Client: A cysteine sits among the leucines and isoleucines of this helical site on heat shock factor-binding protein 1. I have a 67-residue minibinder to set against it.

The target sequence is: MAETDPKSVQDLTNVVQTLLQQMQDKFQTILLCSLIQCVLDEMSTRIDDLEKNIADLMTQAGVEEIEATPEKGKEGQGS

The starting binder is: SGPSIKKIRIIARRIIIDILEELEEGKKILEEIRENEEDKELKELFEEAINKIDEEIKKLRKILKKL

Predicted starting complex, target first:
């Protein structure tokens, strides 16, 4: 390599290092977005569970109120 | 003596509103990241995440309306 100029080698090295850094930054961004999407998918499942748990709690509370006042309608009619 | 339906409804509304506030803040952060991203494929990945957040926000608001 008789035409190897130290400045030309350093310029090429700098370009390659810059490209590698840009690729690493993009890869980290892709990993972050993938992690966020996985978290959001799990959150969707937890929200569905929350909706079910709320409905179950309201059903249980409604049954307890009915059992506590099963004869209320009969007294209200006065027959 | 378990909690009444009114109390369960109040607590559920509080929990859902708190989650909505966190989702709205997270969405805002993702929108800023998307706007600063110049790579089209990366912008599309962030847009997909933002759309997922919007779907969950809509689901929670629908539950909140029923409460």
């Amino acid at each position: 390599m008789a035409e190897t100029d130290p400045k030309s080698v350093q310029d090429l090295t700098n370009v390659v290092q810059t490209l590698l850094q840009q690729m690493q930054d993009k890869f980290q961004t892709i990993l972050l977005c993938s992690l966020i999407q996985c978290v959001l998918d799990e959150m969707s499942t937890r929200i569905d569970d929350l909706e079910k748990n709320i409905a179950d709690l309201m059903t249980q509370a409604g049954v307890e109120e009915i059992e506590a006042t099963p004869e209320k309608g009969k007294e209200g009619q006065g027959s | 003596s378990g909690p009444s339906i009114k109390k369960i409804r109040i607590i559920a509304r509080r929990i859902i509103i708190d989650i909505l506030e966190e989702l709205e803040e997270g969405k805002k952060i993702l929108e800023e990241i998307r706007e600063n991203e110049e790579d089209k494929e990366l912008k599309e990945l962030f847009e997909e995440a933002i759309n997922k957040i919007d779907e969950e926000i809509k689901k929670l608001r629908k539950i909140l309306k029923k409460l």

Consultant: That is the target's Cys33, on a largely hydrophobic strip that the binder covers with two helices. Every structure and outcome I describe is a computed prediction, untested by experiment.

Client: I'm worried that Lys52→Tyr, in the binder's second helix, might wreck binding. Should I be?

Consultant: Yes, binding is predicted to worsen greatly. Lysine lies against the target's Leu40 and forms a salt bridge with Asp41. Tyrosine gives up that charge pairing, but the mutant has no reliable pose, so the cause is uncertain. We keep the starting design.

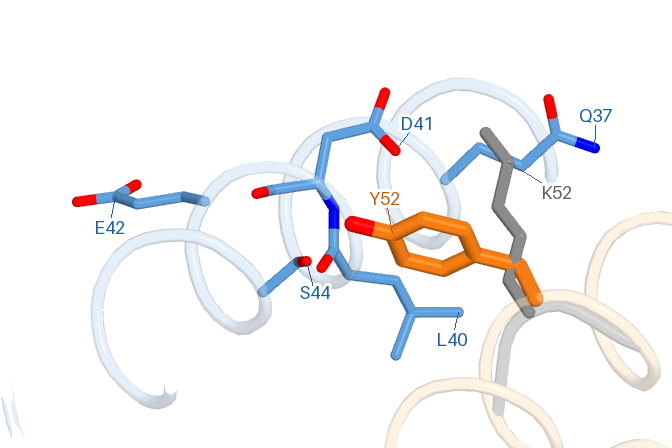
Lys52→Tyr laid onto the earlier pose near Leu40, Asp41 and Ser44, with the old side chain gray, the new one orange and target residues blue. Only one of the repeated predictions is pictured each time, with dashes for its possible hydrogen bonds; a bond that most other predictions lack is treated as absent in the text.

Client: Can Glu56→Met, further along that helix, be regarded as beneficial?

Consultant: Yes, it is predicted to help. Glutamate touches the target's Ser44 and Ile47, hydrogen bonding to the serine. Methionine touches both and also reaches Leu40 and Met43. Ser44 loses its hydrogen bonds to binder positions 56 and 59, but covering that greasy patch probably outweighs this. The mutant becomes the best design so far.

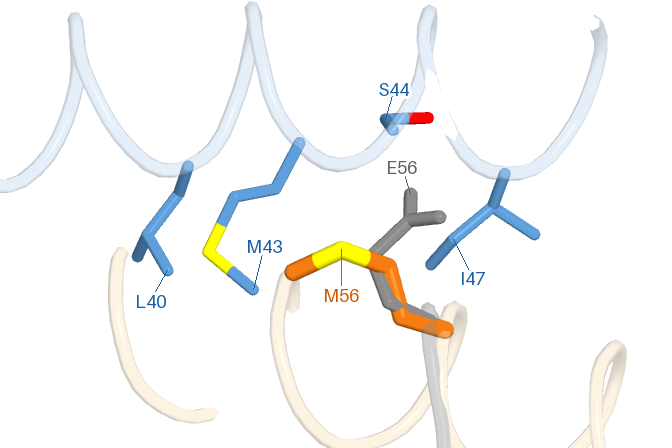
Glu56→Met with the target's Leu40, Met43, Ser44 and Ile47.

Client: Does Asp39→Phe, in the loop, give better affinity than the best design so far?

Consultant: No, predicted affinity is far poorer. The salt bridge to the target's Lys26 disappears, and the new ring settles on Thr29, which the binder's Phe46 stops touching. The charge pair may help anchor this end, so we retain aspartate.

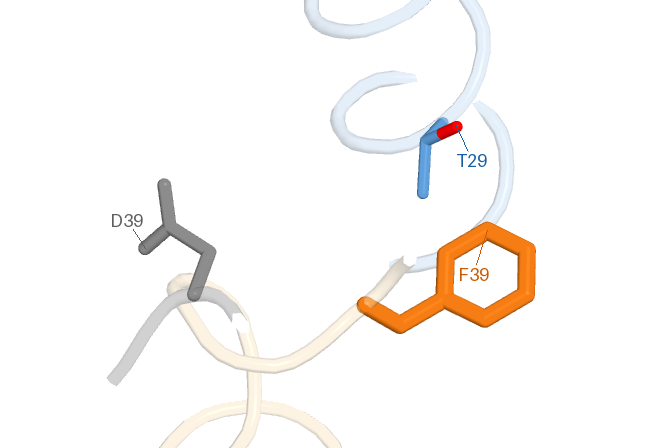
Asp39→Phe beside the target's Thr29, with the old binder laid onto the new pose.

Client: Would Ile8→Lys in the first helix, with Leu42→Phe in the second, strengthen the grip?

Consultant: No, the modelled grip weakens, so neither is kept. Position 8 holds on to the target's Leu57 but loses Met58, while phenylalanine meets the same Lys26, Thr29 and Ile30 as leucine. Elsewhere, the binder's Ile5 gains contacts, but its Ala12 leaves the target's Ile54 and a backbone hydrogen bond to Gln37 goes. Neither replacement can be blamed alone.

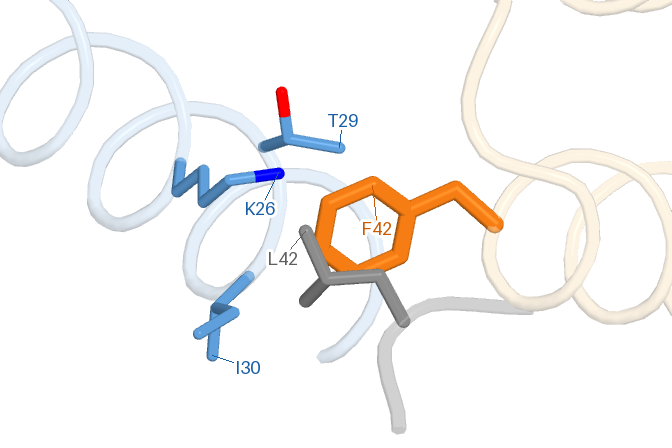
Leu42→Phe with the target's Lys26, Thr29 and Ile30.

Client: Should I fear for binding with Ala12→Tyr, Ile19→Met and Ala49→Gln together?

Consultant: No, they are expected to enhance it. In the first helix, alanine at 12 touches only the target's Ile54, whereas tyrosine spans Leu50, Ile54 and Leu57. Position 19 goes from grazing Leu50 to resting on Ile47. In the second helix, glutamine reaches what alanine scarcely could, lying against Ile36 and Leu40 and hydrogen bonding to Gln37 and the backbone of Cys33. Longer side chains seem to fill spare room, though the credit is shared. All three enter the best design so far.

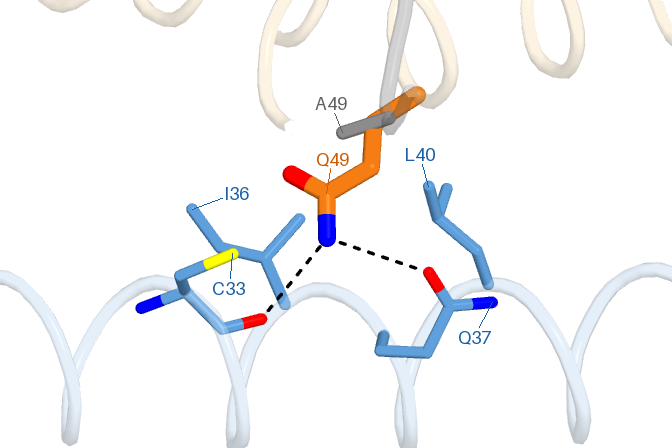
Ala49→Gln with the target's Cys33, Ile36, Gln37 and Leu40.

Client: Is Leu30→Lys, in the first helix, good for engaging the target?

Consultant: No, it is predicted to be very detrimental. Leucine rests on the target's Ile36, and with lysine no dependable pose emerges. A charge is plausibly unwelcome at this hydrophobic contact, so leucine stays.

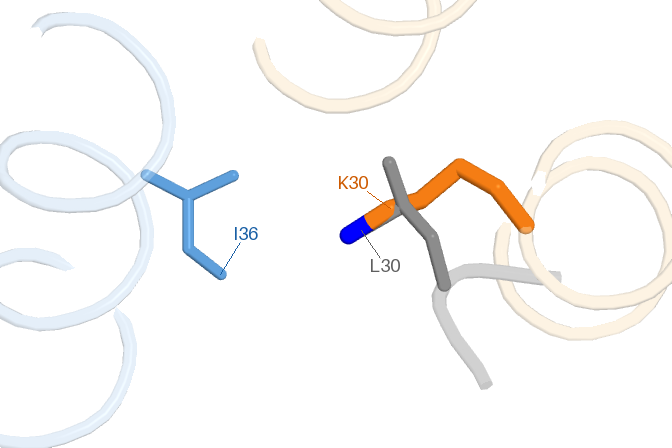
Leu30→Lys beside the target's Ile36.

Client: Does Met56→Val improve affinity over the best design so far?

Consultant: No, computed affinity falls sharply, and we keep methionine. It stretches across the target's Leu40, Met43, Ser44 and Ile47, while the valine mutant cannot be placed with confidence. Valine is short, branched and less comfortable in a helix, so hydrophobicity alone seems insufficient.

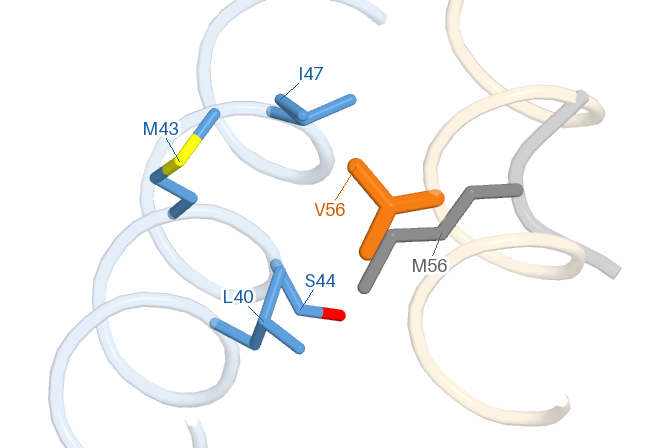
Met56→Val with the target's Leu40, Met43, Ser44 and Ile47.

Client: Would Leu45→Gln, in the second helix, tighten the hold?

Consultant: No, predicted binding stays roughly where it was. Both side chains lie against the target's Cys33, suggesting that this contact tolerates a polar residue. With nothing gained, leucine remains.

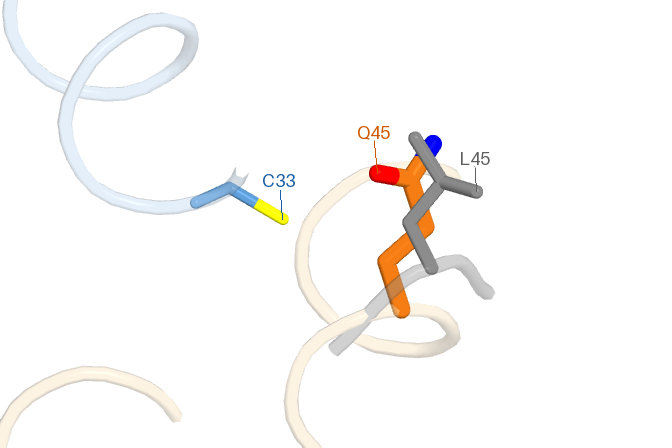
Leu45→Gln beside the target's Cys33.

Client: Might Met56→Trp ruin binding?

Consultant: Yes, it is predicted to do serious harm and is dropped. Tryptophan touches the same four target residues as methionine, but the binder's Gln49 loses its hydrogen bond to Gln37, and its Lys52 loses the salt bridge to Asp41. The bulky ring may dislodge these neighbors, and new first-helix contacts do not compensate.

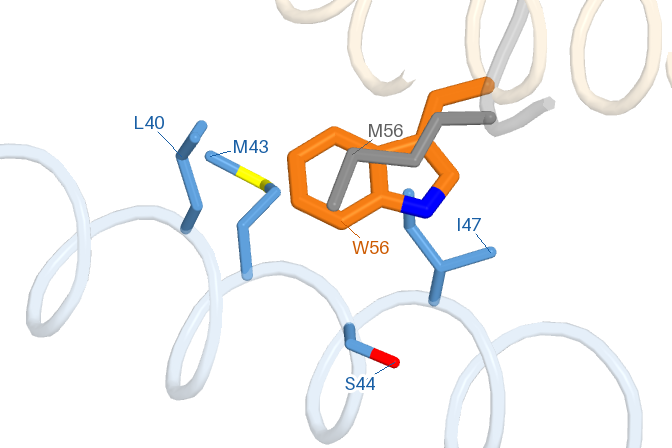
Met56→Trp with the target's Leu40, Met43, Ser44 and Ile47.

Client: Would you count Ile5→Met with Leu60→Trp, one in each helix, as beneficial?

Consultant: No, the pair is predicted to be highly detrimental, and both are discarded. Beforehand, Ile5 only brushes the target's Ala61, and Leu60 sits on its Ile47. Afterward there is no trustworthy pose. Crowding by tryptophan is conceivable, but the two effects cannot be separated.

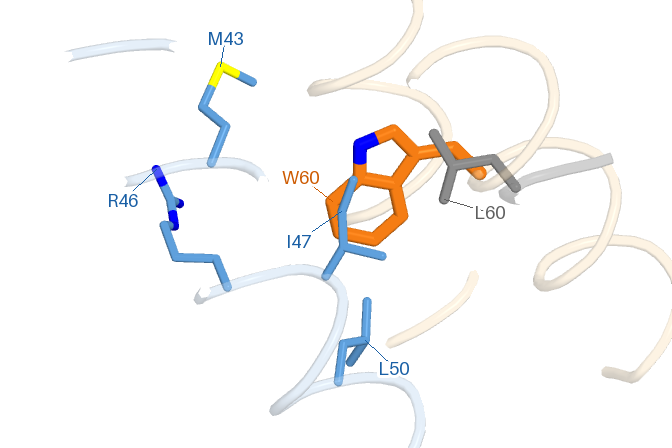
Leu60→Trp with the target's Met43, Arg46, Ile47 and Leu50.

Client: Do Leu45→Tyr, Lys59→Pro and Leu67→Ile together raise affinity?

Consultant: No, modelled affinity is much poorer, so none is adopted. Tyrosine stays on the target's Cys33 and hydrogen bonds to its backbone, and the terminal isoleucine adds Met58 to its Ile54 contact. But position 59 gives up Ile47 and salt bridges to Asp48 and Glu51, barely reaching the latter, and the binder's Gln49 loses its hydrogen bonds. Proline tends to disrupt helices, which makes it a suspect, though it is not tested alone.

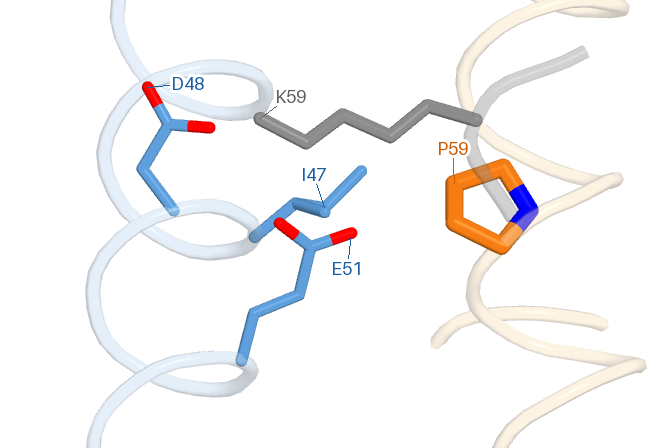
Lys59→Pro with the target's Ile47, Asp48 and Glu51.

Client: Would Ile63→His, late in the second helix, strengthen the grip?

Consultant: No, the expected grip is about the same. Histidine keeps the contact with the target's Glu51 and adds Ile54, while the binder's Lys59 loses its salt bridge to Glu51. Gains and losses may cancel, and isoleucine stays.

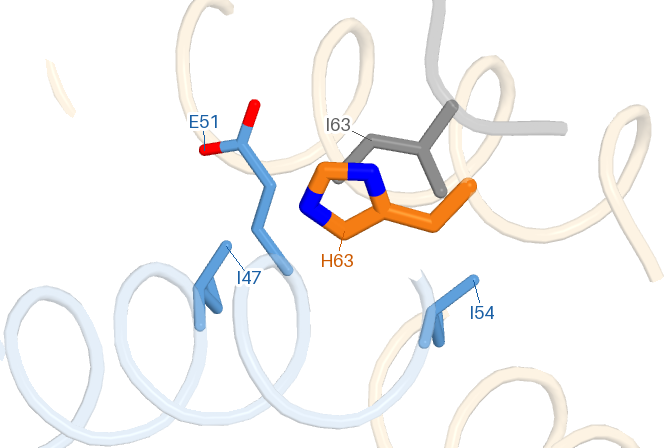
Ile63→His with the target's Ile47, Glu51 and Ile54.

Client: Should I worry about Ile5→Thr?

Consultant: No, the prediction leaves binding essentially alone. Isoleucine just skims the target's Ala61, and threonine touches Leu57 instead. This end of the helix seems accommodating, but the replacement is not carried forward.

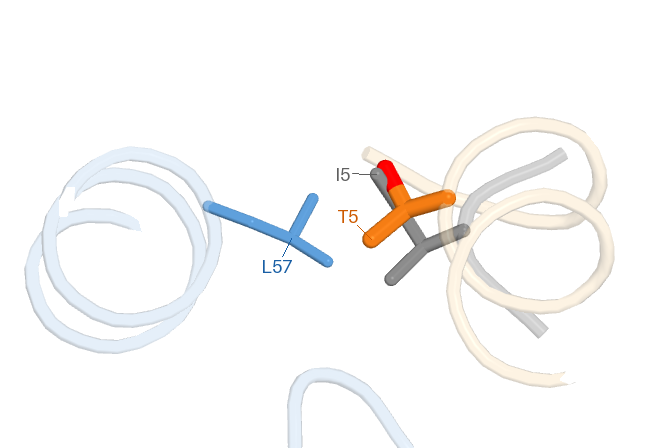
Ile5→Thr beside the target's Leu57, with the old binder laid onto the new pose.

Client: Can Phe46→His, in the second helix, be considered helpful?

Consultant: No, it is predicted to be detrimental. Phenylalanine covers the target's Thr29 and Cys33, whereas histidine reaches only Cys33. The smaller, more polar ring probably fills this spot less well, so we keep phenylalanine.

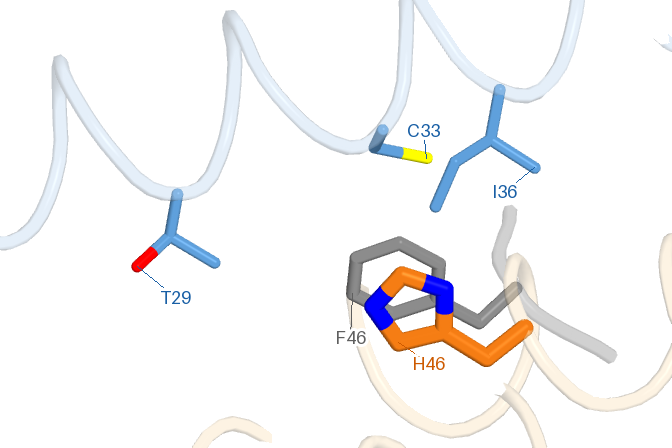
Phe46→His with the target's Thr29, Cys33 and Ile36.

Client: Do Tyr12→Met, Leu42→Tyr and Gln49→Leu beat the best design so far on affinity?

Consultant: No, predicted affinity is far lower, and all three are set aside. Position 12 keeps the target's Ile54 and Leu57 but loses Leu50, and position 42 keeps the same partners. Leucine at 49 touches Cys33, Ile36, Gln37 and Leu40, but its side chain cannot make glutamine's hydrogen bonds. Either loss could matter, as could the extra bulk at 42.

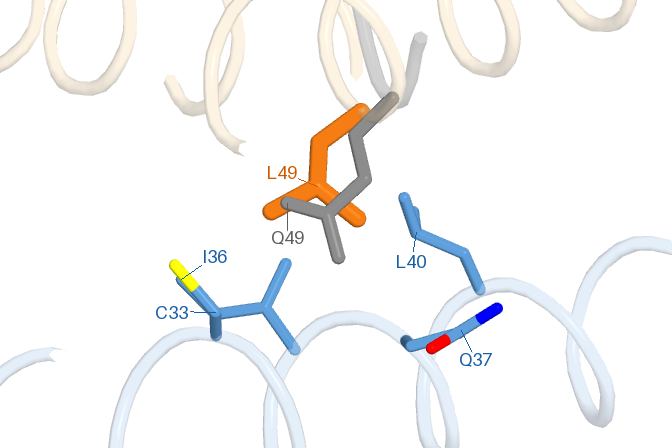
Gln49→Leu with the target's Cys33, Ile36, Gln37 and Leu40.

Client: Would Leu42→His with Leu60→Val make the hold firmer?

Consultant: No, it loosens in the prediction, so both leucines remain. Histidine keeps the target's Lys26 and Thr29 but misses Ile30, while valine still touches Ile47. The binder's Gln49 also loses its hydrogen bond to Gln37. Thinner hydrophobic packing may be responsible, at either position or both.

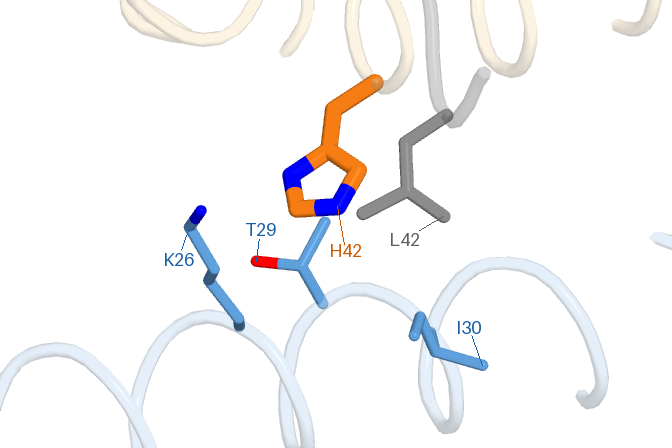
Leu42→His with the target's Lys26, Thr29 and Ile30.

Client: Could Ser1→His, at the binder's very start, spoil binding?

Consultant: No, predicted binding hardly changes. Serine touches and hydrogen bonds to the target's Glu65, whereas histidine finds no lasting partner. That peripheral bond appears dispensable, though serine stays.

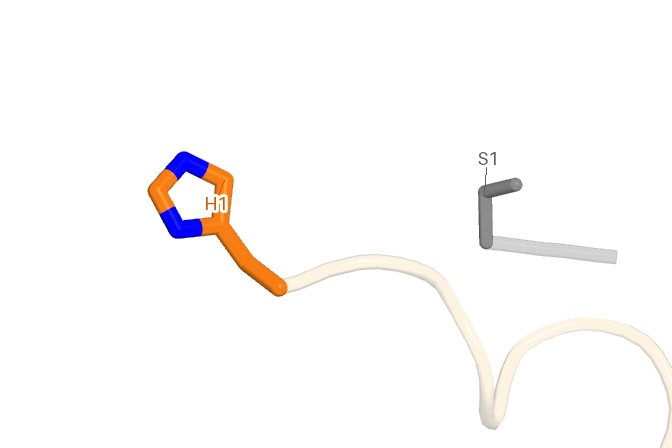
Ser1→His with the old binder laid onto the new pose and no target residue close enough to draw.

Client: Can Ile8→Lys together with Lys52→Tyr be regarded as beneficial?

Consultant: Yes, the pair is predicted to help, and both are kept. Lysine touches the target's Leu57 just as isoleucine does. Tyrosine stays on Leu40, adds Ser44 and replaces the salt bridge to Asp41 with a hydrogen bond. The binder's Ile5, Tyr12 and Met19 gain contacts with Gln60, Asn53 and Met43 respectively, while its Leu42 lets go of Ile30. Both replacements appeared in poorer mutants earlier, so their value seems to depend on the surrounding residues, and neither earns sole credit.

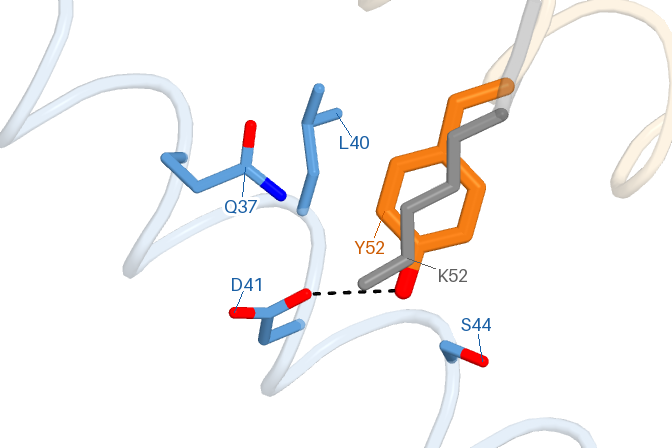
Lys52→Tyr with the target's Gln37, Leu40, Asp41 and Ser44.

Client: Which design is best overall?

Consultant: That last mutant, predicted to bind far better than the start and with a confidently modelled interface. It carries Ile8→Lys, Ala12→Tyr, Ile19→Met, Ala49→Gln, Lys52→Tyr and Glu56→Met.

Its sequence is: SGPSIKKKRIIYRRIIIDMLEELEEGKKILEEIRENEEDKELKELFEEQINYIDEMIKKLRKILKKL

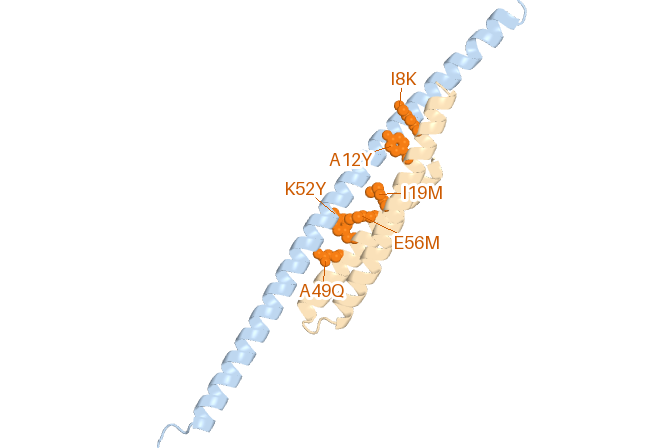
The final complex, with the target pale blue, the binder pale orange and side chains that differ from the start as orange spheres.

Client: What does this target want from a binder, then?

Consultant: The predictions favor hydrophobic coverage of its helical strip, with side chains sized to fit. The clearest case is a long, flexible methionine at binder position 56, over the target's Leu40, Met43 and Ile47. They also favor the binder's Leu30 on Ile36, Phe46 on Thr29 and Cys33, and Asp39 opposite Lys26.

Other preferences rest on combined replacements. These are an aromatic ring at 12 across the target's Leu50 to Leu57, methionine at 19 near Ile47, a hydrogen-bonding glutamine at 49 by Cys33 and Gln37, and lysine at 59 facing Asp48 and Glu51. Leucines at 42 and 60 look worth retaining. Tyrosine at 52 is favored only in the later design, alongside lysine at 8. Positions 1, 5, 45 and 63 each tolerate the single replacement tried there.

The predictions argue against valine or tryptophan at 56, lysine at 30, phenylalanine at 39, histidine at 46 and, probably, proline within the second helix.